Substitutions in a minibinder against a GTP-binding protein

The target is a GTP-binding protein, possibly a single domain of it: MPANLPPQYFEAEKTCRLAKRPEEKIAALEEMLAIMPKHKGTDHLRAELRGRIAKLTQLATKKSGVHRASMAIEKEGAAQ

The starting binder has 94 residues: HKKKKAAEEDEEAEEELSGEDARAFRAFRRIMARYYARFGFVLTREQARVTAYFHLSLYPDLDSFDEFLARLGGLSADDVAAGRRAFAVYRRRQ

Predicted complex (target, then binder):
């Protein structure tokens, strides 16, 4: 039963692109996955979106690590 | 409302592109439309544009975007080149 993607899918794409916080991007990606049909034809695209969620989750949970340079870069970029 | 404004900004920015840059964005929109069509999704022109910008926005650098293009599969060398150029132009304007 093939169905086109509803307008909500594309609104979530816009939300993801415009969001600045990883948590907001993740939420939009999860909404897209909830809408997208699960079948062999969509496996690659679904895996792509899940891969981005995993990367963003790592970013969102990244805290004061022992790697000083990485920490300094994030702090200076987000100062204030 | 915000999503409508973002789409208008993308259209205005795309209209300001010259020659090869404009062709690269159009080619990438077609790549995305064809890819989604494999799954039975028929995107309108505007949806393909929204989807193209979405995919361009997901990657922090060209290396990761190249890996994405490779994962799509079935792209000609010309398609890959167009995608890479679209990505570079998109990043330059962010």
């Amino acid at each position: 039963m093939p169905a086109n993607l509803p307008p909500q899918y594309f609104e979530a794409e816009k939300t993801c692109r415009l969001a600045k916080r990883p948590e907001e991007k993740i939420a939009a990606l999860e909404e897209m996955l909830a809408i997208m049909p699960k079948h062999k034809g969509t496996d690659h695209l679904r895996a792509e979106l899940r891969g981005r969620i995993a990367k963003l989750t790592q970013l969102a949970t990244k805290k004061s690590g022992v790697h000083r340079a990485s920490m300094a870069i994030e702090k200076e970029g987000a100062a204030q | 409302h915000k999503k409508k404004k973002a789409a208008e900004e993308d259209e205005e920015a795309e209209e300001e592109l010259s020659g090869e840059d404009a062709r690269a964005f159009r080619a990438f929109r077609r790549i995305m439309a064809r890819y989604y069509a494999r799954f039975g999704f028929v995107l309108t022109r505007e949806q393909a544009r929204v989807t193209a910008y979405f995919h361009l926005s997901l990657y922090p650098d060209l290396d990761s975007f190249d890996e994405f293009l490779a994962r799509l599969g079935g792209l000609s060398a010309d398609d890959v080149a167009a995608g890479r150029r679209a990505f570079a132009v998109y990043r330059r304007r962010q």

All structures and effects on binding described here are computed predictions, not measurements.

Y59→H probably makes no difference to binding. In the starting design, which serves as the reference, loop residue Y59 hydrogen-bonds to target E48 and lies against target R52. The shorter histidine loses the bond and only grazes R52, so these contacts seem dispensable on their own. The substitution is not kept.

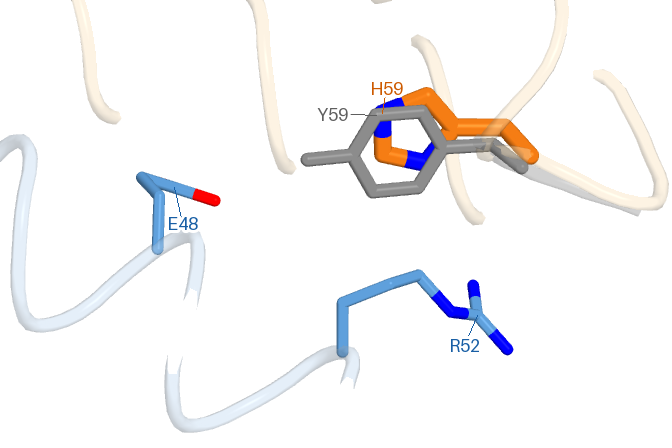
Y59→H beside target E48 and R52, with the old side chain in gray, the new one in orange and target residues in blue. Dashes in these pictures mark polar contacts in a single prediction; the text goes by what most predictions agree on, which may be fewer bonds.

There is reason to expect that A7→S makes binding neither stronger nor weaker. A7, in the binder's first helix, only brushes target K14, and serine finds no lasting partner on the target for its hydroxyl. Alanine stays.

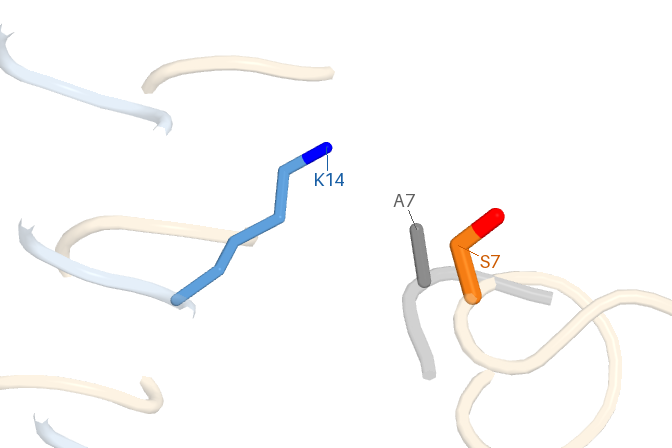
A7→S beside target K14.

With K3→L, predicted target engagement is comparable to the reference. This first-helix position trades a hydrogen bond to target T15 for nonpolar contact with target T15 and L18. The exchange appears to be even and is not adopted.

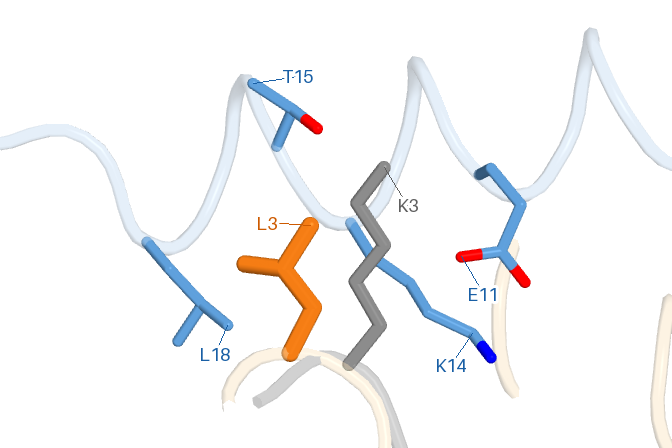
K3→L with target E11, K14, T15 and L18.

The model suggests that F41→M leaves affinity where it was. F41 reaches from a binder loop to target N4, L5, P37 and T42, while methionine settles against target A3, L5, T42 and L45. A flexible hydrophobic chain apparently serves this patch as well as a ring does. The reference keeps F41.

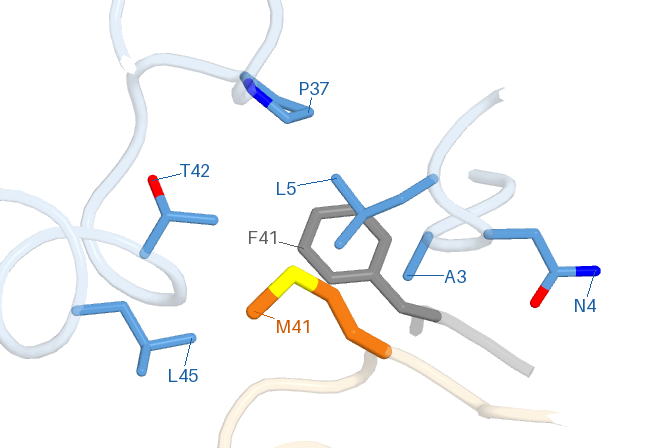
F41→M among target A3, N4, L5, P37, T42 and L45.

V42→E is a probable wash for binding. This loop position makes a backbone hydrogen bond to target N4 with either side chain, which may be why the added charge matters little. Valine stays.

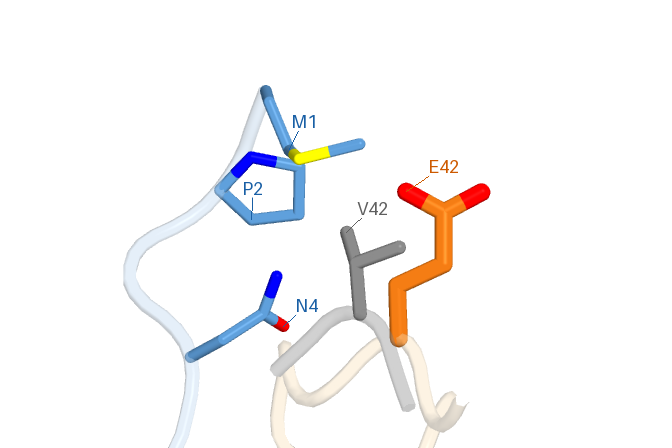
V42→E near target M1, P2 and N4.

Introduce Y53→L/H55→Y/S64→E and the result is a predicted improvement in binding. In the binder's second helix, leucine rests on target R17 as Y53 did, and Y55 lightly reaches target L45, E48 and L49, where histidine had no stable contact. In the third helix, E64 replaces an unengaged serine and forms salt bridges with target R52 and K55. Binder T51 also gains a backbone hydrogen bond to target E13. Both the charge pairing and the larger ring could help, though this variant cannot separate them. It becomes the reference.

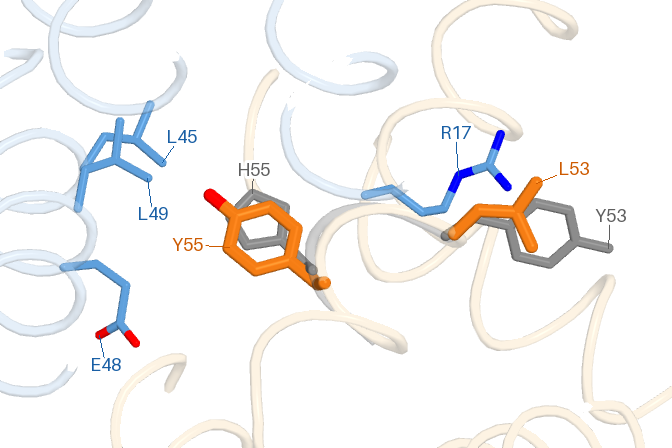
Y53→L/H55→Y with target R17, L45, E48 and L49.

E16→I probably has no effect on binding. Neither glutamate nor isoleucine holds a contact with the target from this spot in the first helix, and the substitution is dropped.

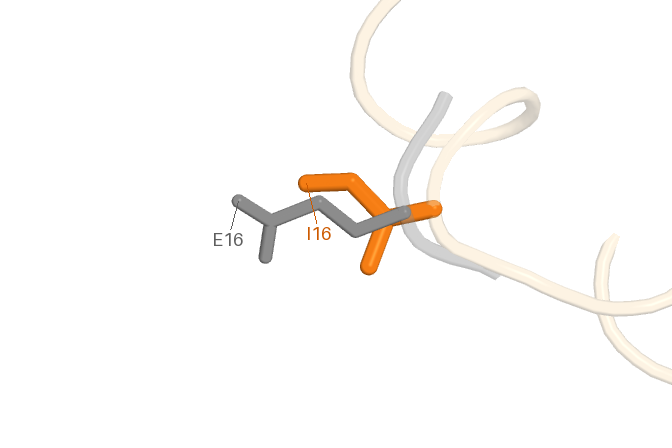
E16→I, with no target residue near enough to draw.

There is reason to expect that Y36→F/T51→D/F54→G makes binding much weaker. In the reference, binder Y36 lies against target L5, Y9 and L45 and hydrogen-bonds to Y9. Binder T51 hydrogen-bonds to target E13, and binder F54 sits among target E13, C16, L29, M32 and L49. The variant cannot be placed reliably on the target, so any explanation rests on these old contacts. Phenylalanine lacks the bonding hydroxyl, aspartate would put a negative charge beside E13, and glycine would vacate a largely hydrophobic pocket. Any of these may contribute, and none is kept.

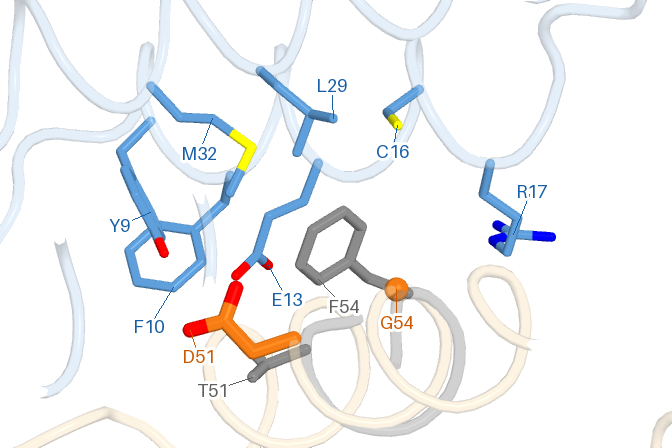
T51→D/F54→G laid onto the reference pose, with target Y9, F10, E13, C16, R17, L29 and M32.

For F39→Y, computed engagement of the target is about equal to the reference. Both rings lie along target G41, H44 and L45 from the binder's first helix, and the hydroxyl adds no new interaction. The reference is unchanged.

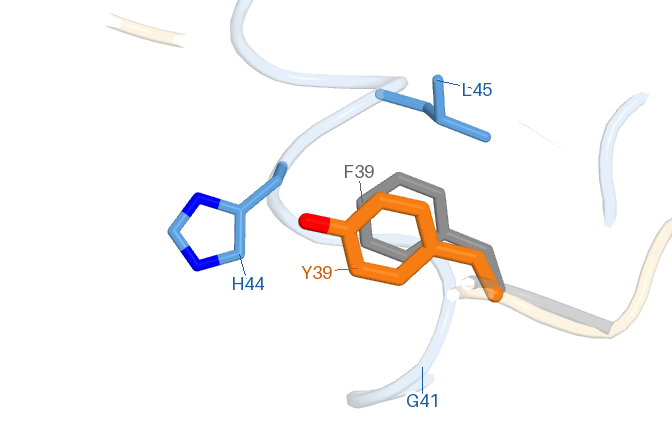
F39→Y beside target G41, H44 and L45.

The model suggests that F39→Y/V50→H/F54→W leaves affinity far lower than before. Binder Y39 stays on target G41 and L45 but leaves H44, and H50, like the valine before it, only skims the target around E13 and K14. W54 keeps the partners of F54 and adds target R17. Elsewhere, binder Y35 loses a hydrogen bond to target H44, and binder Y36 and T51 lose close contact with target Y9 and E13, respectively. Because F39→Y alone is neutral, suspicion falls on the other two substitutions. Tryptophan may be too bulky for the pocket and push its neighbours out of place. The variant is set aside.

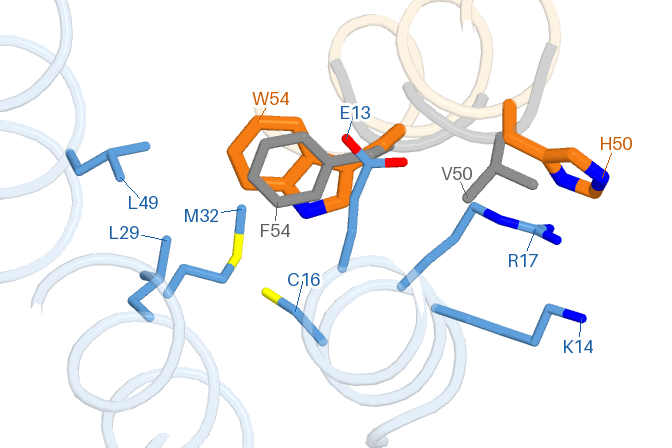
V50→H/F54→W with target E13, K14, C16, R17, L29, M32 and L49.

Y35→W/L53→Q/F54→Y is a probable severe impairment of binding. In the reference, binder Y35 lies on target H44 and L45 and hydrogen-bonds to H44, L53 leans on target R17, and F54 fills its pocket. No trustworthy bound arrangement emerges for the variant. Burying a hydroxyl among target L29, M32 and L49 could be costly, but so could the larger ring at 35 or the polar side chain at 53. None is carried forward.

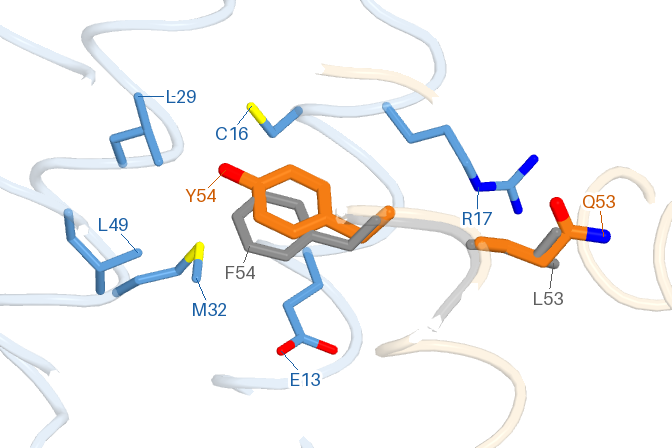
L53→Q/F54→Y laid onto the reference pose, with target E13, C16, R17, L29, M32 and L49.

Introduce V42→E into the current reference and there is no predicted shift in binding. As in the starting design, the backbone hydrogen bond to target N4 survives the exchange. Valine again stays.

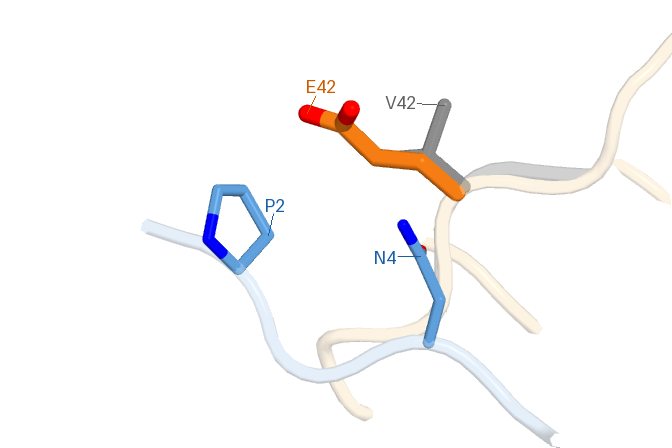
V42→E near target P2 and N4.

E64→D probably makes no difference to binding. Aspartate is one methylene shorter, and the salt bridges to target R52 and K55 fade to glancing contacts. Either a nearby negative charge is enough, or these bridges contribute little. E64 is retained.

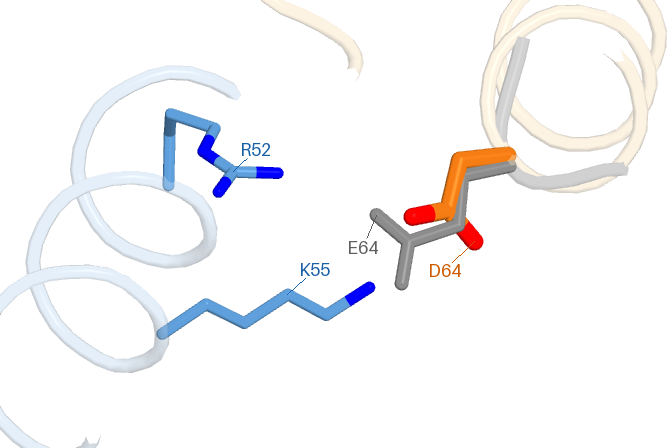
E64→D beside target R52 and K55.

There is reason to expect that F41→I/F54→I/R71→K makes binding far weaker. Binder I41 keeps target L5 but gives up N4, P37, T42 and L45. I54 meets target E13, C16 and R17 and no longer lies against L29, M32 and L49. In the third helix, K71 preserves the salt bridge to target E48 but not the backbone hydrogen bond to target H44. Binder Y35 and T51 also lose interactions, although V42 gains a main-chain hydrogen bond with target A3. Short, branched isoleucine plausibly underfills both phenylalanine sites, but the share of each substitution is unknown. The reference stands.

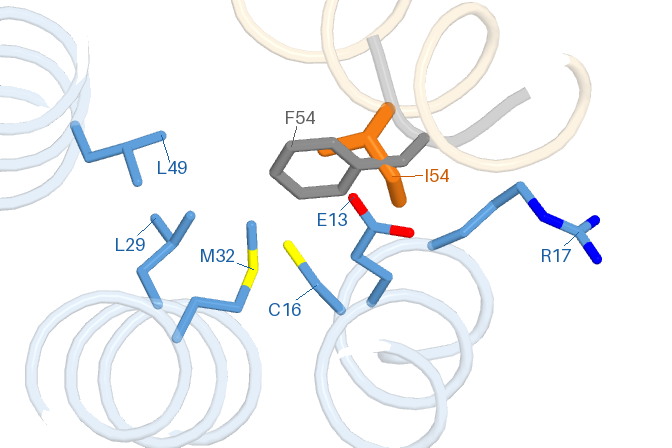
F54→I with target E13, C16, R17, L29, M32 and L49.

With Y55→G, predicted target engagement is reduced relative to the reference. The tyrosine makes only light contact with target L45, E48 and L49, and glycine makes none that persists, while binder F41 picks up target A3. Such slight contacts hardly explain the decline. The ring may fill space at the interface, or flexible glycine may destabilize the second helix right beside F54. Y55 stays.

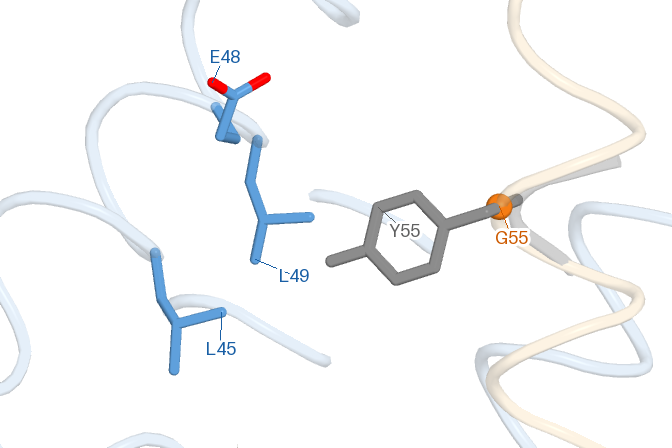
Y55→G with target L45, E48 and L49.

The model suggests that V42→I leaves affinity unchanged. Isoleucine, like valine and glutamate, supports the backbone hydrogen bond to target N4, which again suggests that the side chain is secondary here. It is not adopted.

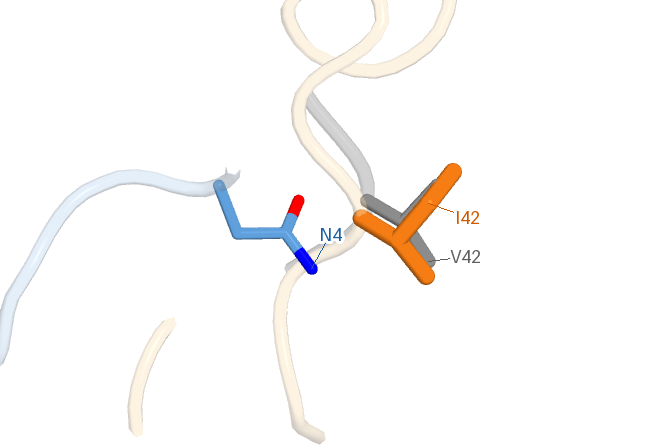
V42→I beside target N4.

F39→G is a probable improvement in binding. The ring that lay on target G41, H44 and L45 is gone, and glycine only brushes target H39, G41 and T42. Binder Y35 loses its hydrogen bond to target H44, and the backbone hydrogen bonds from binder T51 to target E13 and from binder R71 to target H44 also disappear. The contacts do not account for the gain. Since phenylalanine and tyrosine perform alike, one possibility is that either ring crowds this stretch of the target and glycine relieves the crowding. This variant becomes the reference.

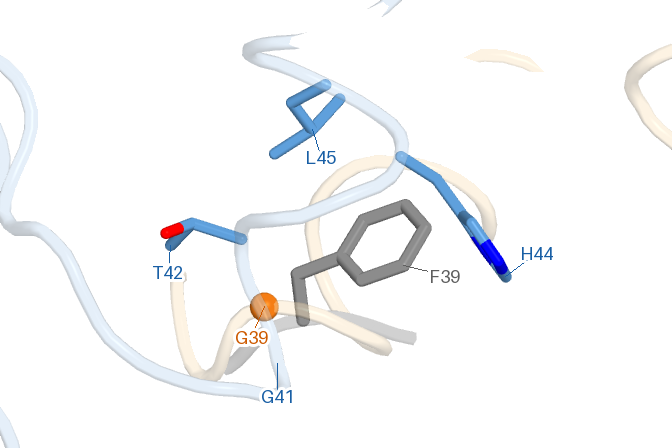
F39→G with target G41, T42, H44 and L45.

Introduce R38→L/Y59→Q/F68→L and the result is a steep decline in predicted binding. In the first helix, L38 settles on target H44, which arginine only grazed. Q59 loses the tyrosine's hydrogen bond to target E48 and most of its contact with target R52, and in the third helix L68 does not hold E48 as F68 did. Binder R71 exchanges its salt bridge with E48 for contact with H44, while binder Y55 now rests against E48 and hydrogen-bonds to it. Y59→H was tolerated in the starting design, so the cost may come from disturbing several partners of E48 at once. The variant is discarded.

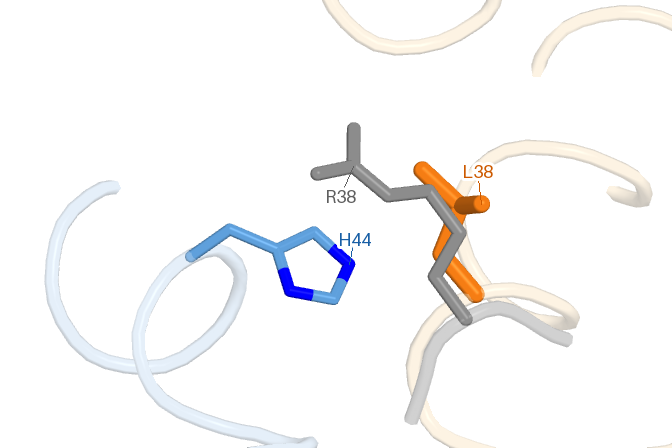
R38→L beside target H44.

Y35→F/Y36→E/R71→Y probably impairs binding. Binder F35 lies on target H44 and L45 just as tyrosine did. E36, however, loses both the hydrogen bond and the close contact with target Y9, and only skims target L5 and L45. Y71 rests on H44 in place of the salt bridge to target E48, and binder F41 loses its hold on L45. A charge in a nonpolar patch and the missing ion pair are both plausible causes. The reference is retained.

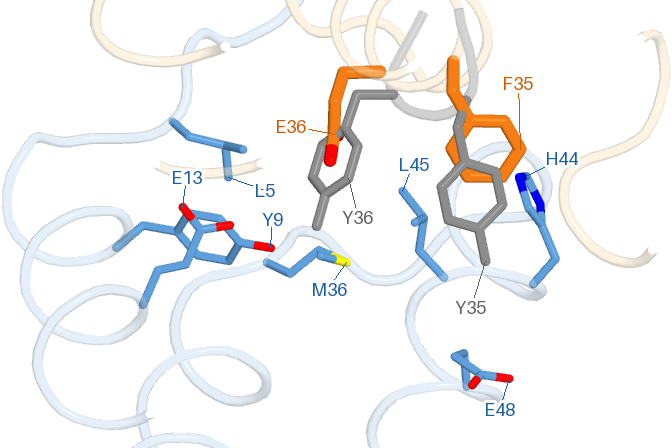
Y35→F/Y36→E with target L5, Y9, E13, M36, H44, L45 and E48.

The best design overall carries F39→G/Y53→L/H55→Y/S64→E. Its interface is modelled with confidence, and it is predicted to bind far better than the starting design.

Its sequence is: HKKKKAAEEDEEAEEELSGEDARAFRAFRRIMARYYARGGFVLTREQARVTALFYLSLYPDLDEFDEFLARLGGLSADDVAAGRRAFAVYRRRQ

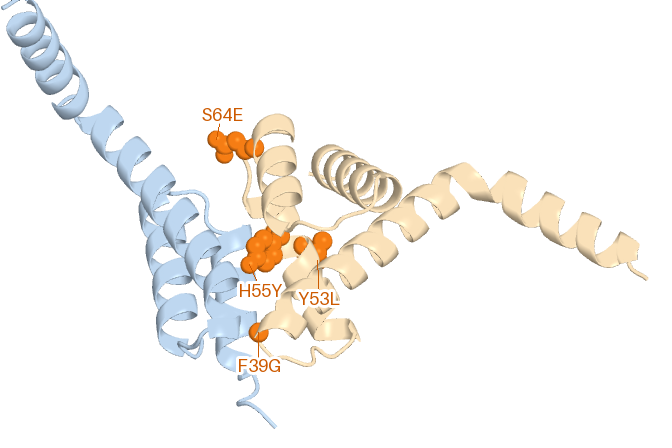
The final complex, with the target in pale blue, the binder in pale orange and the side chains that differ from the start as orange spheres.

The predictions favor a binder that covers the target's nonpolar patches with well-fitted side chains, mostly aromatic. Binder F54 occupies the pocket lined by target C16, L29, M32 and L49. Every variant that replaces it, with glycine, isoleucine, tyrosine or tryptophan, fares far worse, although each carries other substitutions too. Binder Y35 and Y36 cover target L5, Y9, H44 and L45, with Y36 hydrogen-bonding to Y9. Position 41 accepts phenylalanine or methionine against target L5 and T42, and leucine serves at 53 against target R17. Tyrosine is favored over glycine at 55, whereas glycine is favored over an aromatic ring at 39, so more contact does not always mean better predicted binding.

Around this core, the favored design pairs binder T51 with target E13, surrounds target E48 with binder Y59, F68 and R71, and places an acidic residue at 64 near target R52 and K55. Binder positions 3, 7, 16 and 42 are indifferent to the substitutions tried. The predictions argue against glycine at 55 and, on the less direct evidence of combined substitutions, against changing the size or polarity of F54, placing acidic residues at 36 or 51, and removing several partners of target E48 together.